Student: The target is a bacterial diadenosine tetraphosphate (Ap4A) hydrolase.

Target sequence: MKKKECIFCLKKENEFVLENKLAAAFWDAHPVSKGHLLIITKEHKDNFFELDDAEVLAINSLLRAGKKMLLKKYQPAGFNIGINVGKTAGQTVMHCHIHLIPRYLGDVPDPRGGIRKMLPAAHK

Starting minibinder sequence: GELEITLHTNVLSPEELAEAMREYARENGLNADPDSPEMAAVAAKFEAAMERFLEELREAIREMQ

Co-folded model of the target and the binder:
């Protein structure tokens, strides 16, 4: 089931930064911070909840490797890890992808709340 | 194995490397002509540094597993 129109299915090894058997990581084309990575399953799965356990482990392994690589390359002070599941939560490419977003001191005036700020009315 | 990690050279973008090499040449007063012997020496230096950086990353990744 792939997905000639799926831009993540079309990614090839020459675009990857890290990979294992079931997953790959590449630089986000529209990064929100320096070093923003996307981590995808190689097989087309619509979202995170469709992954089997082996795929979840493969993703987690690349998250940990990505953290180490980003720490050495850019020395971030922290990270956000996020997954948008479904269009209502902002998923635009219907191929499972995980955001690994490095954070740097002063990149926003007040970083408190972090992910909670994605719903402005609930977090002021 | 299934969780064995491959680190690709895309960790170091070609554009970042080219800019770093030009900046190094400028900081050191070198001839920045890409065909010059000075820039060949700079390229060799950066290739060696890149190999060391990649090996450090591979080692760090192995240690997490």
């Amino acid at each position: 089931m792939k997905k000639k129109e799926c831009i993540f299915c079309l990614k090839k090894e020459n675009e990857f930064v890290l990979e294992n058997k079931l997953a790959a990581a590449f630089w986000d084309a529209h990064p929100v911070s320096k070093g923003h990575l996307l981590i995808i399953t190689k097989e087309h799965k619509d979202n995170f909840f469709e992954l089997d356990d082996a795929e979840v482990l493969a993703i987690n392994s690349l998250l940990r490797a990505g953290k180490k690589m980003l720490l050495k390359k850019y020395q971030p002070a922290g990270f956000n890890i996020g997954i948008n599941v479904g269009k209502t939560a902002g998923q635009t490419v219907m191929h499972c992808h995980i955001h690994l977003i490095p954070r740097y001191l002063g990149d926003v005036p007040d970083p408190r709340g972090g992910i909670r700020k994605m719903l402005p009315a609930a977090h002021k | 194995g299934e969780l064995e990690i491959t680190l690709h050279t895309n960790v170091l973008s070609p554009e970042e490397l080219a800019e770093a090499m030009r900046e190094y040449a400028r900081e050191n007063g070198l001839n920045a002509d890409p065909d010059s012997p000075e820039m060949a020496a700079v390229a060799a230096k950066f290739e060696a540094a890149m190999e060391r950086f990649l090996e450090e990353l591979r080692e760090a990744i192995r240690e997490m597993q």

None of these binders has been made or assayed, so all structures and binding effects are predictions. How does the binder mutation L12F fare?

Tutor: It scores far above the starting design. In a binder loop, Leu12 only grazes the target's Lys73, whereas Phe12 rests against it, probably because a flat ring suits the hydrocarbon stretch of a lysine. The binder's Glu56 also gains a salt bridge to target Lys72. This variant becomes the parent sequence, which later variants build on and are compared with until one outranks it.

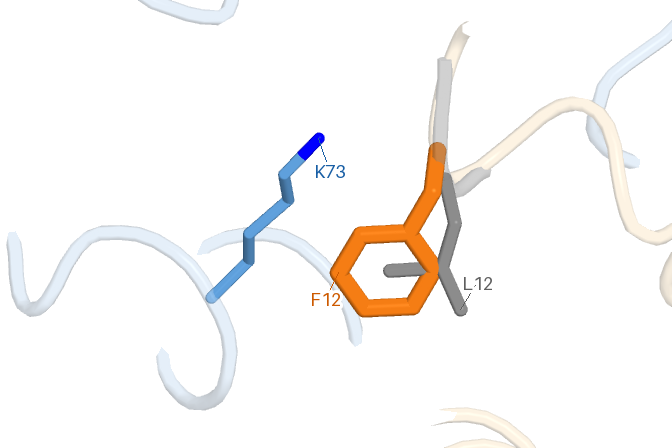
L12F beside target Lys73, with the old side chain in gray, the new one in orange and the target's residues in blue. Only one of the repeated predictions is pictured each time, with dashes for its possible hydrogen bonds; the text follows the consensus of the predictions, so the two can differ.

Student: What about V11L, next door?

Tutor: That ranks far lower, so Val11 stays. Either side chain lies against the target's Val17 and Met69, with a backbone hydrogen bond to its Lys73. However, binder Asn10 loses its backbone hydrogen bond to target Trp27, which suggests that the longer leucine displaces the loop.

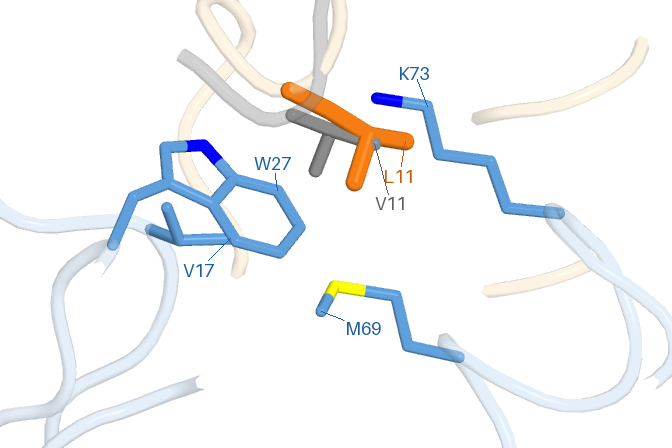
V11L with target Val17, Trp27, Met69 and Lys73.

Student: And S13P, in the same loop?

Tutor: It is predicted to be helpful and joins the parent sequence. Ser13 has no lasting contact with the target, and Pro13 only brushes the target's Trp27 and Lys73. Such light contact explains little, but proline restricts the backbone and may hold the loop in a suitable shape.

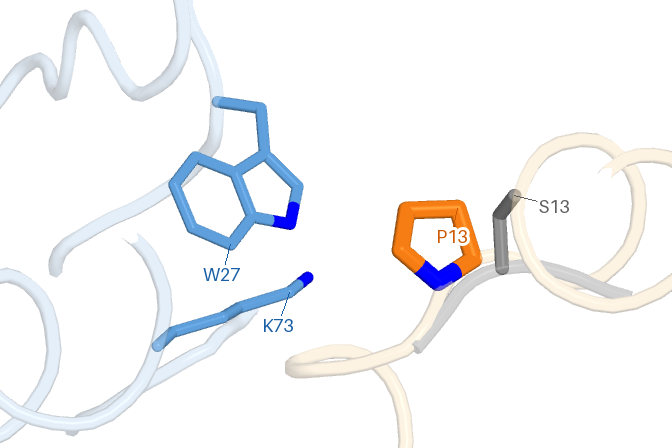
S13P near target Trp27 and Lys73.

Student: What does proline do in N10P?

Tutor: This variant scores below the parent sequence and is dropped. The binder's Asn10 hydrogen-bonds to the backbone of target Glu15. Proline cannot donate that bond and leans on target Phe16 instead, while binder Phe12 loses contact with target Lys73. The new packing apparently fails to repay those losses.

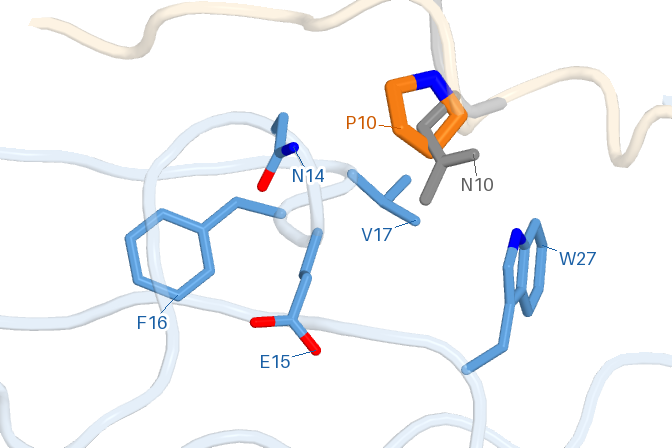
N10P among target Asn14, Glu15, Phe16, Val17 and Trp27.

Student: How about E16D, in the binder's first helix?

Tutor: It ranks about level, and Glu16 is retained. Glutamate forms a salt bridge with target Lys73 and a hydrogen bond with target Tyr74, while the shorter aspartate sustains neither. Those bonds therefore seem to contribute little.

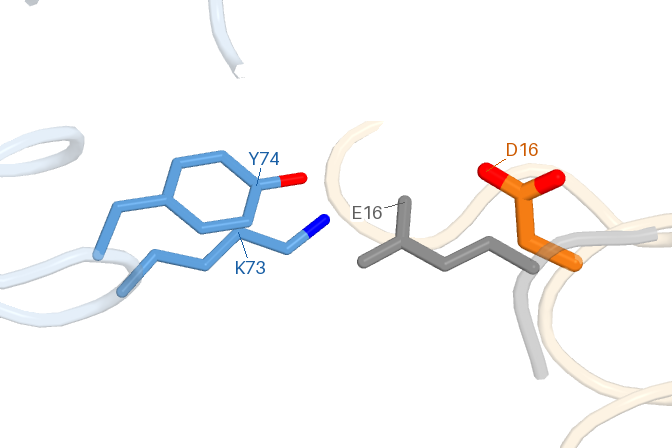
E16D with target Lys73 and Tyr74.

Student: What happens with L3Y, in the binder's opening loop?

Tutor: The mutation is predicted to be harmless but brings no gain, so Leu3 remains. Both residues sit against Leu57 and Ala58 on a target helix. There seems to be room for the ring, though it finds no new partner.

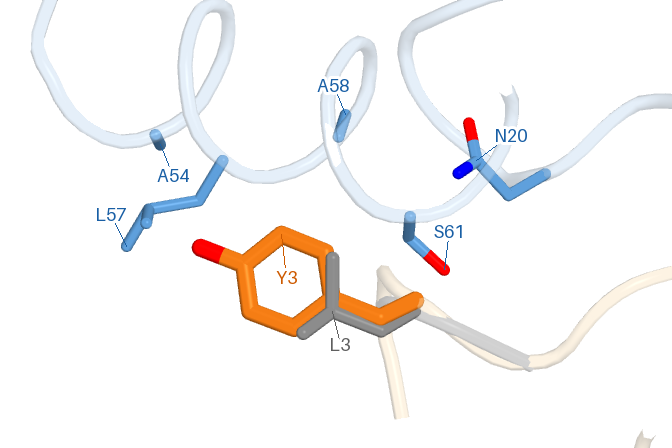
L3Y with nearby target residues, including Leu57 and Ala58.

Student: And E4G, one residue along?

Tutor: It scores far below the parent sequence and is discarded. The binder's Glu4 only skims target Glu19, Asn20 and Lys21, so little is lost directly. With glycine, though, binder Leu3 leaves target Leu57 and Ala58, and binder Asn10 loses its bond to target Glu15. Glycine's flexibility may let this whole stretch shift.

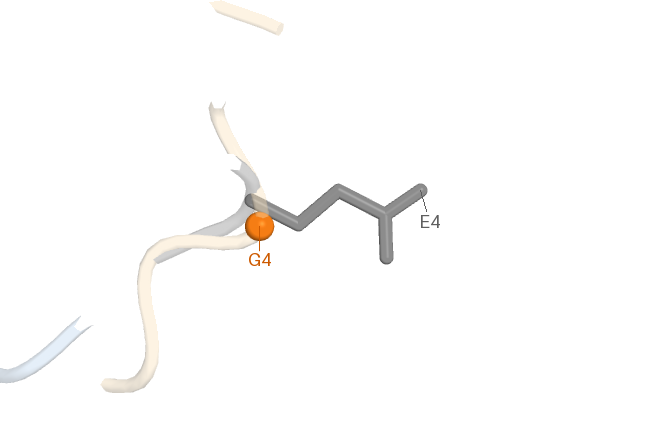
E4G, with no target residue near enough to be drawn.

Student: What about E4D?

Tutor: The ranking is essentially unchanged, and Glu4 stays. Aspartate keeps the negative charge and faint contact with target Glu19 and Asn20, so glutamate's full length appears unnecessary.

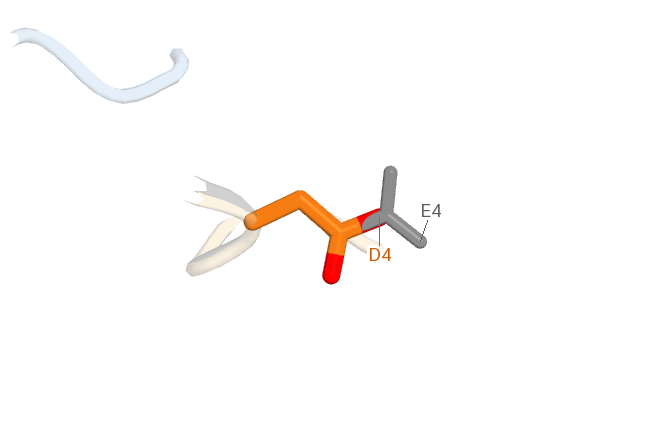
E4D, with no target residue in drawing range.

Student: How does H8T do, in the binder's strand?

Tutor: It ranks lower and is not kept. His8 lies against the target's Phe16, Val17 and Glu19, hydrogen-bonds to that glutamate, and pairs its backbone with the valine's. Threonine preserves the pairing and bonds to the backbone of target Phe16 and Val17, but gives up the packing and the Glu19 bond. The broad, polar histidine ring probably covers this surface better.

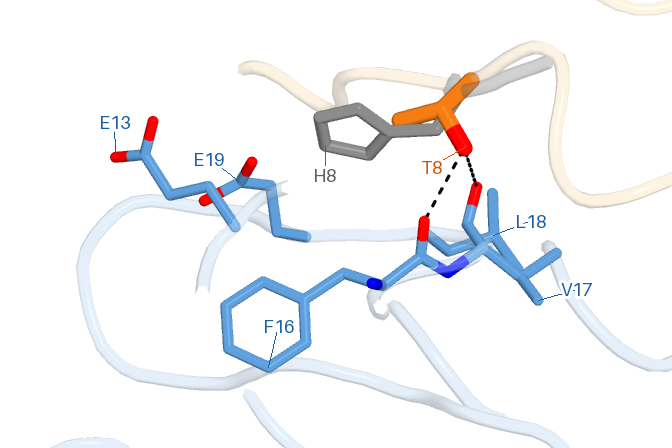
H8T with target Glu13, Phe16, Val17, Leu18 and Glu19.

Student: Back at binder position 4, what does E4L do?

Tutor: It is predicted to be very harmful and is set aside. Glu4 has only glancing contacts, yet the leucine variant cannot be placed reliably on the target. That leaves no new contacts to interpret, although a greasy side chain may be ill suited to this loop position.

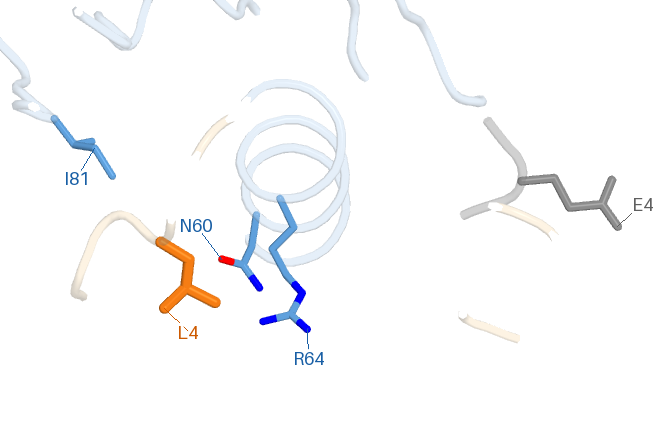
E4L overlaid on the parent sequence's pose, with target Asn60, Arg64 and Ile81.

Student: And I5V, just before the strand?

Tutor: It scores on a par with the parent sequence, which keeps Ile5. Isoleucine touches target Leu62, and valine touches the target's Leu18 and Ala65 as well. Either branched side chain seems to suit this hydrophobic patch, and added contacts need not mean a higher rank.

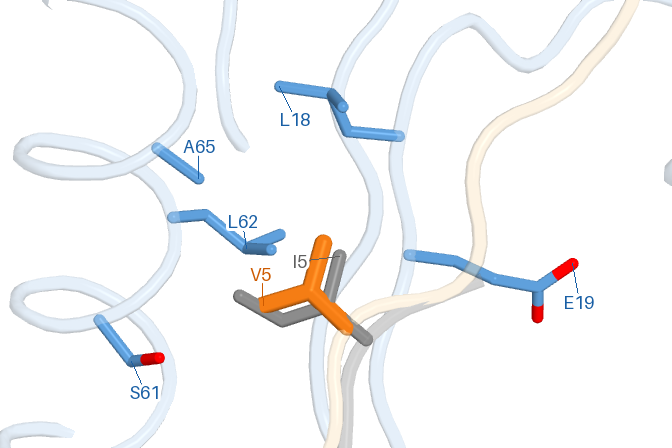
I5V with target Leu18, Glu19, Ser61, Leu62 and Ala65.

Student: What comes of P13F?

Tutor: The variant ranks far lower, so Pro13 is kept. Phenylalanine settles against target Trp27, which proline only brushes, but binder Phe12 comes away from target Lys73. Trading proline's rigidity for a bulky ring plausibly rearranges the loop at its neighbor's expense.

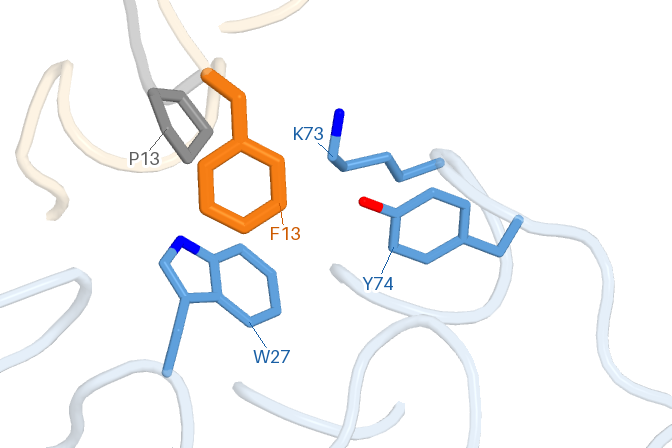
P13F with target Trp27, Lys73 and Tyr74.

Student: How about E2F, near the binder's N-terminus?

Tutor: It is predicted to be harmless, with no advantage, and is not adopted. Phe2 gives up Glu2's salt bridge to target Lys21 but keeps the backbone hydrogen bond and packing there. It also reaches the target's Leu22, Ala54 and Leu57, so nonpolar contact may offset the lost charge pair.

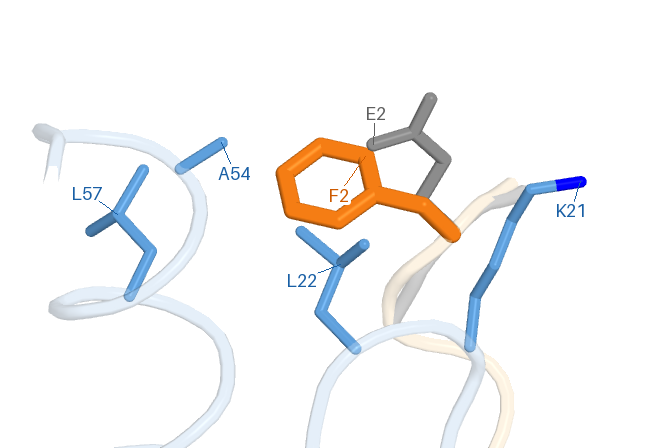
E2F with target Lys21, Leu22, Ala54 and Leu57.

Student: And T6W, in the strand?

Tutor: That scores far below the parent sequence, and Thr6 stays. Threonine pairs backbone to backbone with target Glu19, while the tryptophan variant has no trustworthy predicted placement. Contacts cannot settle why, but threonine favors strand geometry, and a large indole might obstruct the pairing.

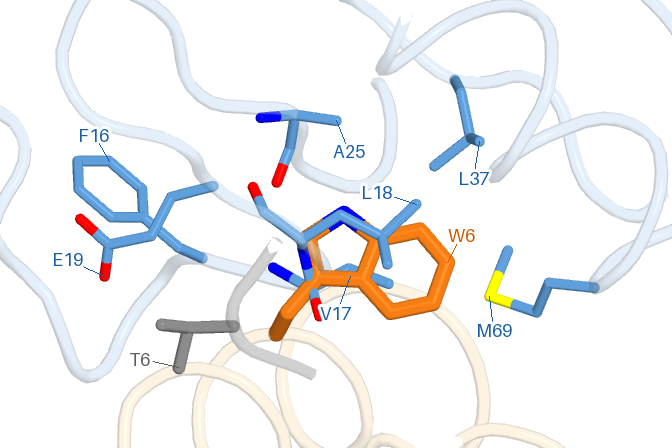
T6W overlaid on the parent sequence's pose, with target residues including Phe16, Val17, Leu18 and Glu19.

Student: What does E2D do?

Tutor: It ranks about the same, leaving Glu2 in place. Aspartate reproduces the backbone bond, packing and salt bridge with target Lys21. Since phenylalanine is also tolerated, the backbone bond and packing they all share may matter more than charge.

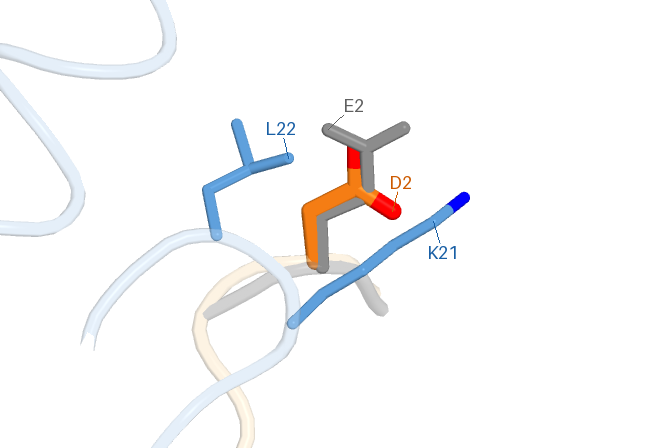
E2D beside target Lys21 and Leu22.

Student: And E4S?

Tutor: Its score roughly matches that of the parent sequence, which is unchanged. Like aspartate, serine just grazes target Glu19 and Asn20. With glutamate, aspartate and serine alike, and glycine and leucine far behind, this position seems to need a polar side chain, charged or not.

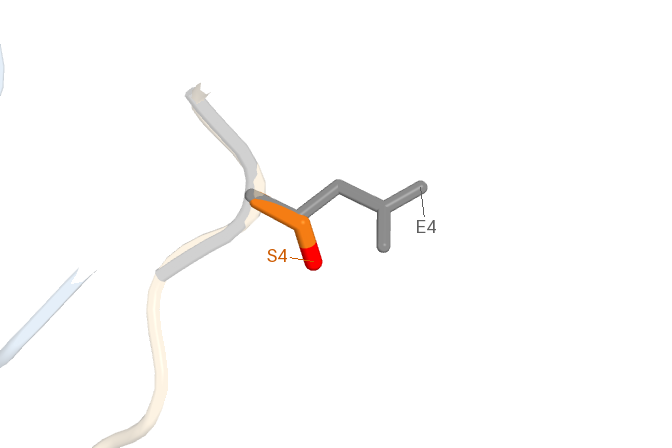
E4S, with no target residue close enough to show.

Student: How does E16Y fare?

Tutor: It is predicted to be harmful and is dropped. Tyrosine loses Glu16's bonds to target Lys73 and Tyr74, but so does aspartate, at no evident cost. A likelier cause is that binder Phe12 also loses contact with target Lys73 here, perhaps because the large ring disturbs the nearby loop.

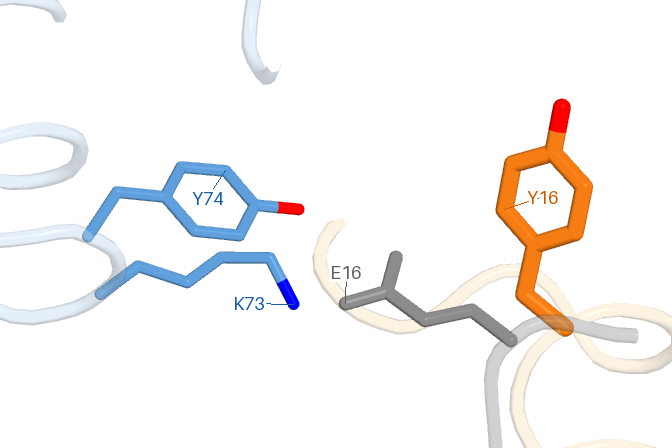
E16Y with target Lys73 and Tyr74.

Student: What about H8D?

Tutor: It ranks far lower, so His8 remains. No dependable bound arrangement emerges, which makes any explanation tentative. Aspartate lacks the ring that covers target Phe16 and Val17, and it would put a negative charge near target Glu19, histidine's hydrogen-bond partner.

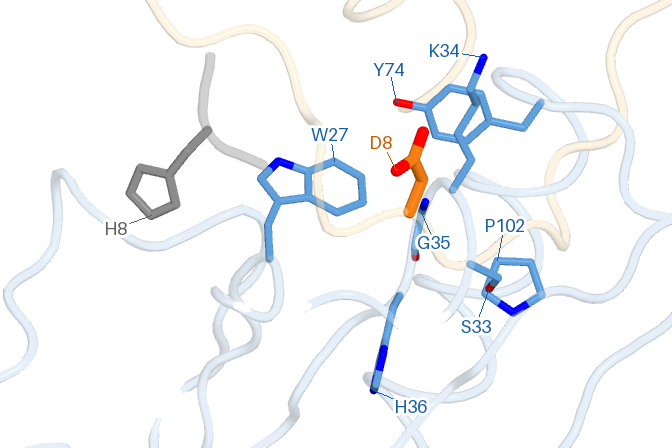
H8D overlaid on the parent sequence's pose, with target residues including Trp27, His36 and Tyr74.

Student: And L7V, in the same strand?

Tutor: It scores above the parent sequence and is carried forward. Both side chains rest on target Leu18. Binder Ile5 now reaches that leucine too, and binder Gln65 gains a hydrogen bond to target Ser61, although binder Leu3 loses touch with target Leu57. Valine is smaller and favors strands, which may let this segment seat more snugly.

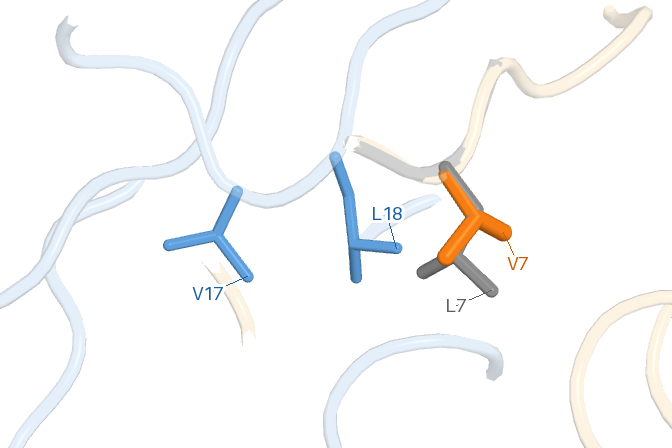
L7V beside target Val17 and Leu18.

Student: Which design ranks highest overall?

Tutor: The one combining L7V, L12F and S13P. It scores far above the start, and its interface is predicted with confidence.

Its sequence is: GELEITVHTNVFPPEELAEAMREYARENGLNADPDSPEMAAVAAKFEAAMERFLEELREAIREMQ

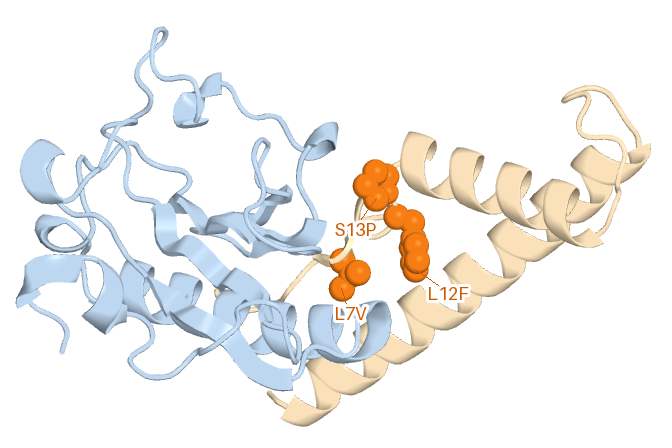
The whole final complex, with the target in pale blue, the binder in pale orange and side chains that differ from the start as orange spheres.

Student: So what does this target want from a binder?

Tutor: The predictions favor a binder strand paired with target Val17 and Glu19, carrying threonine at position 6, compact valine at 7 and histidine at 8. In the following loop they favor Asn10 for hydrogen bonding, Val11 against target Val17 and Met69, aromatic Phe12 against target Lys73, and rigid Pro13. The binder's second helix lays Phe53, Leu57, Ile61 and Met64 along the target helix spanning Arg64 to Lys73, though no variant probes those positions.

Binder positions 2, 3 and 5 accept the substitutions tried, position 4 seems to want a polar side chain, and position 16 takes either acidic residue. The predictions argue against glycine or leucine at 4, tryptophan at 6, threonine or aspartate at 8, and leucine at 11. They also disfavor proline at 10, phenylalanine at 13 and tyrosine at 16, each of which costs binder Phe12 its contact with target Lys73.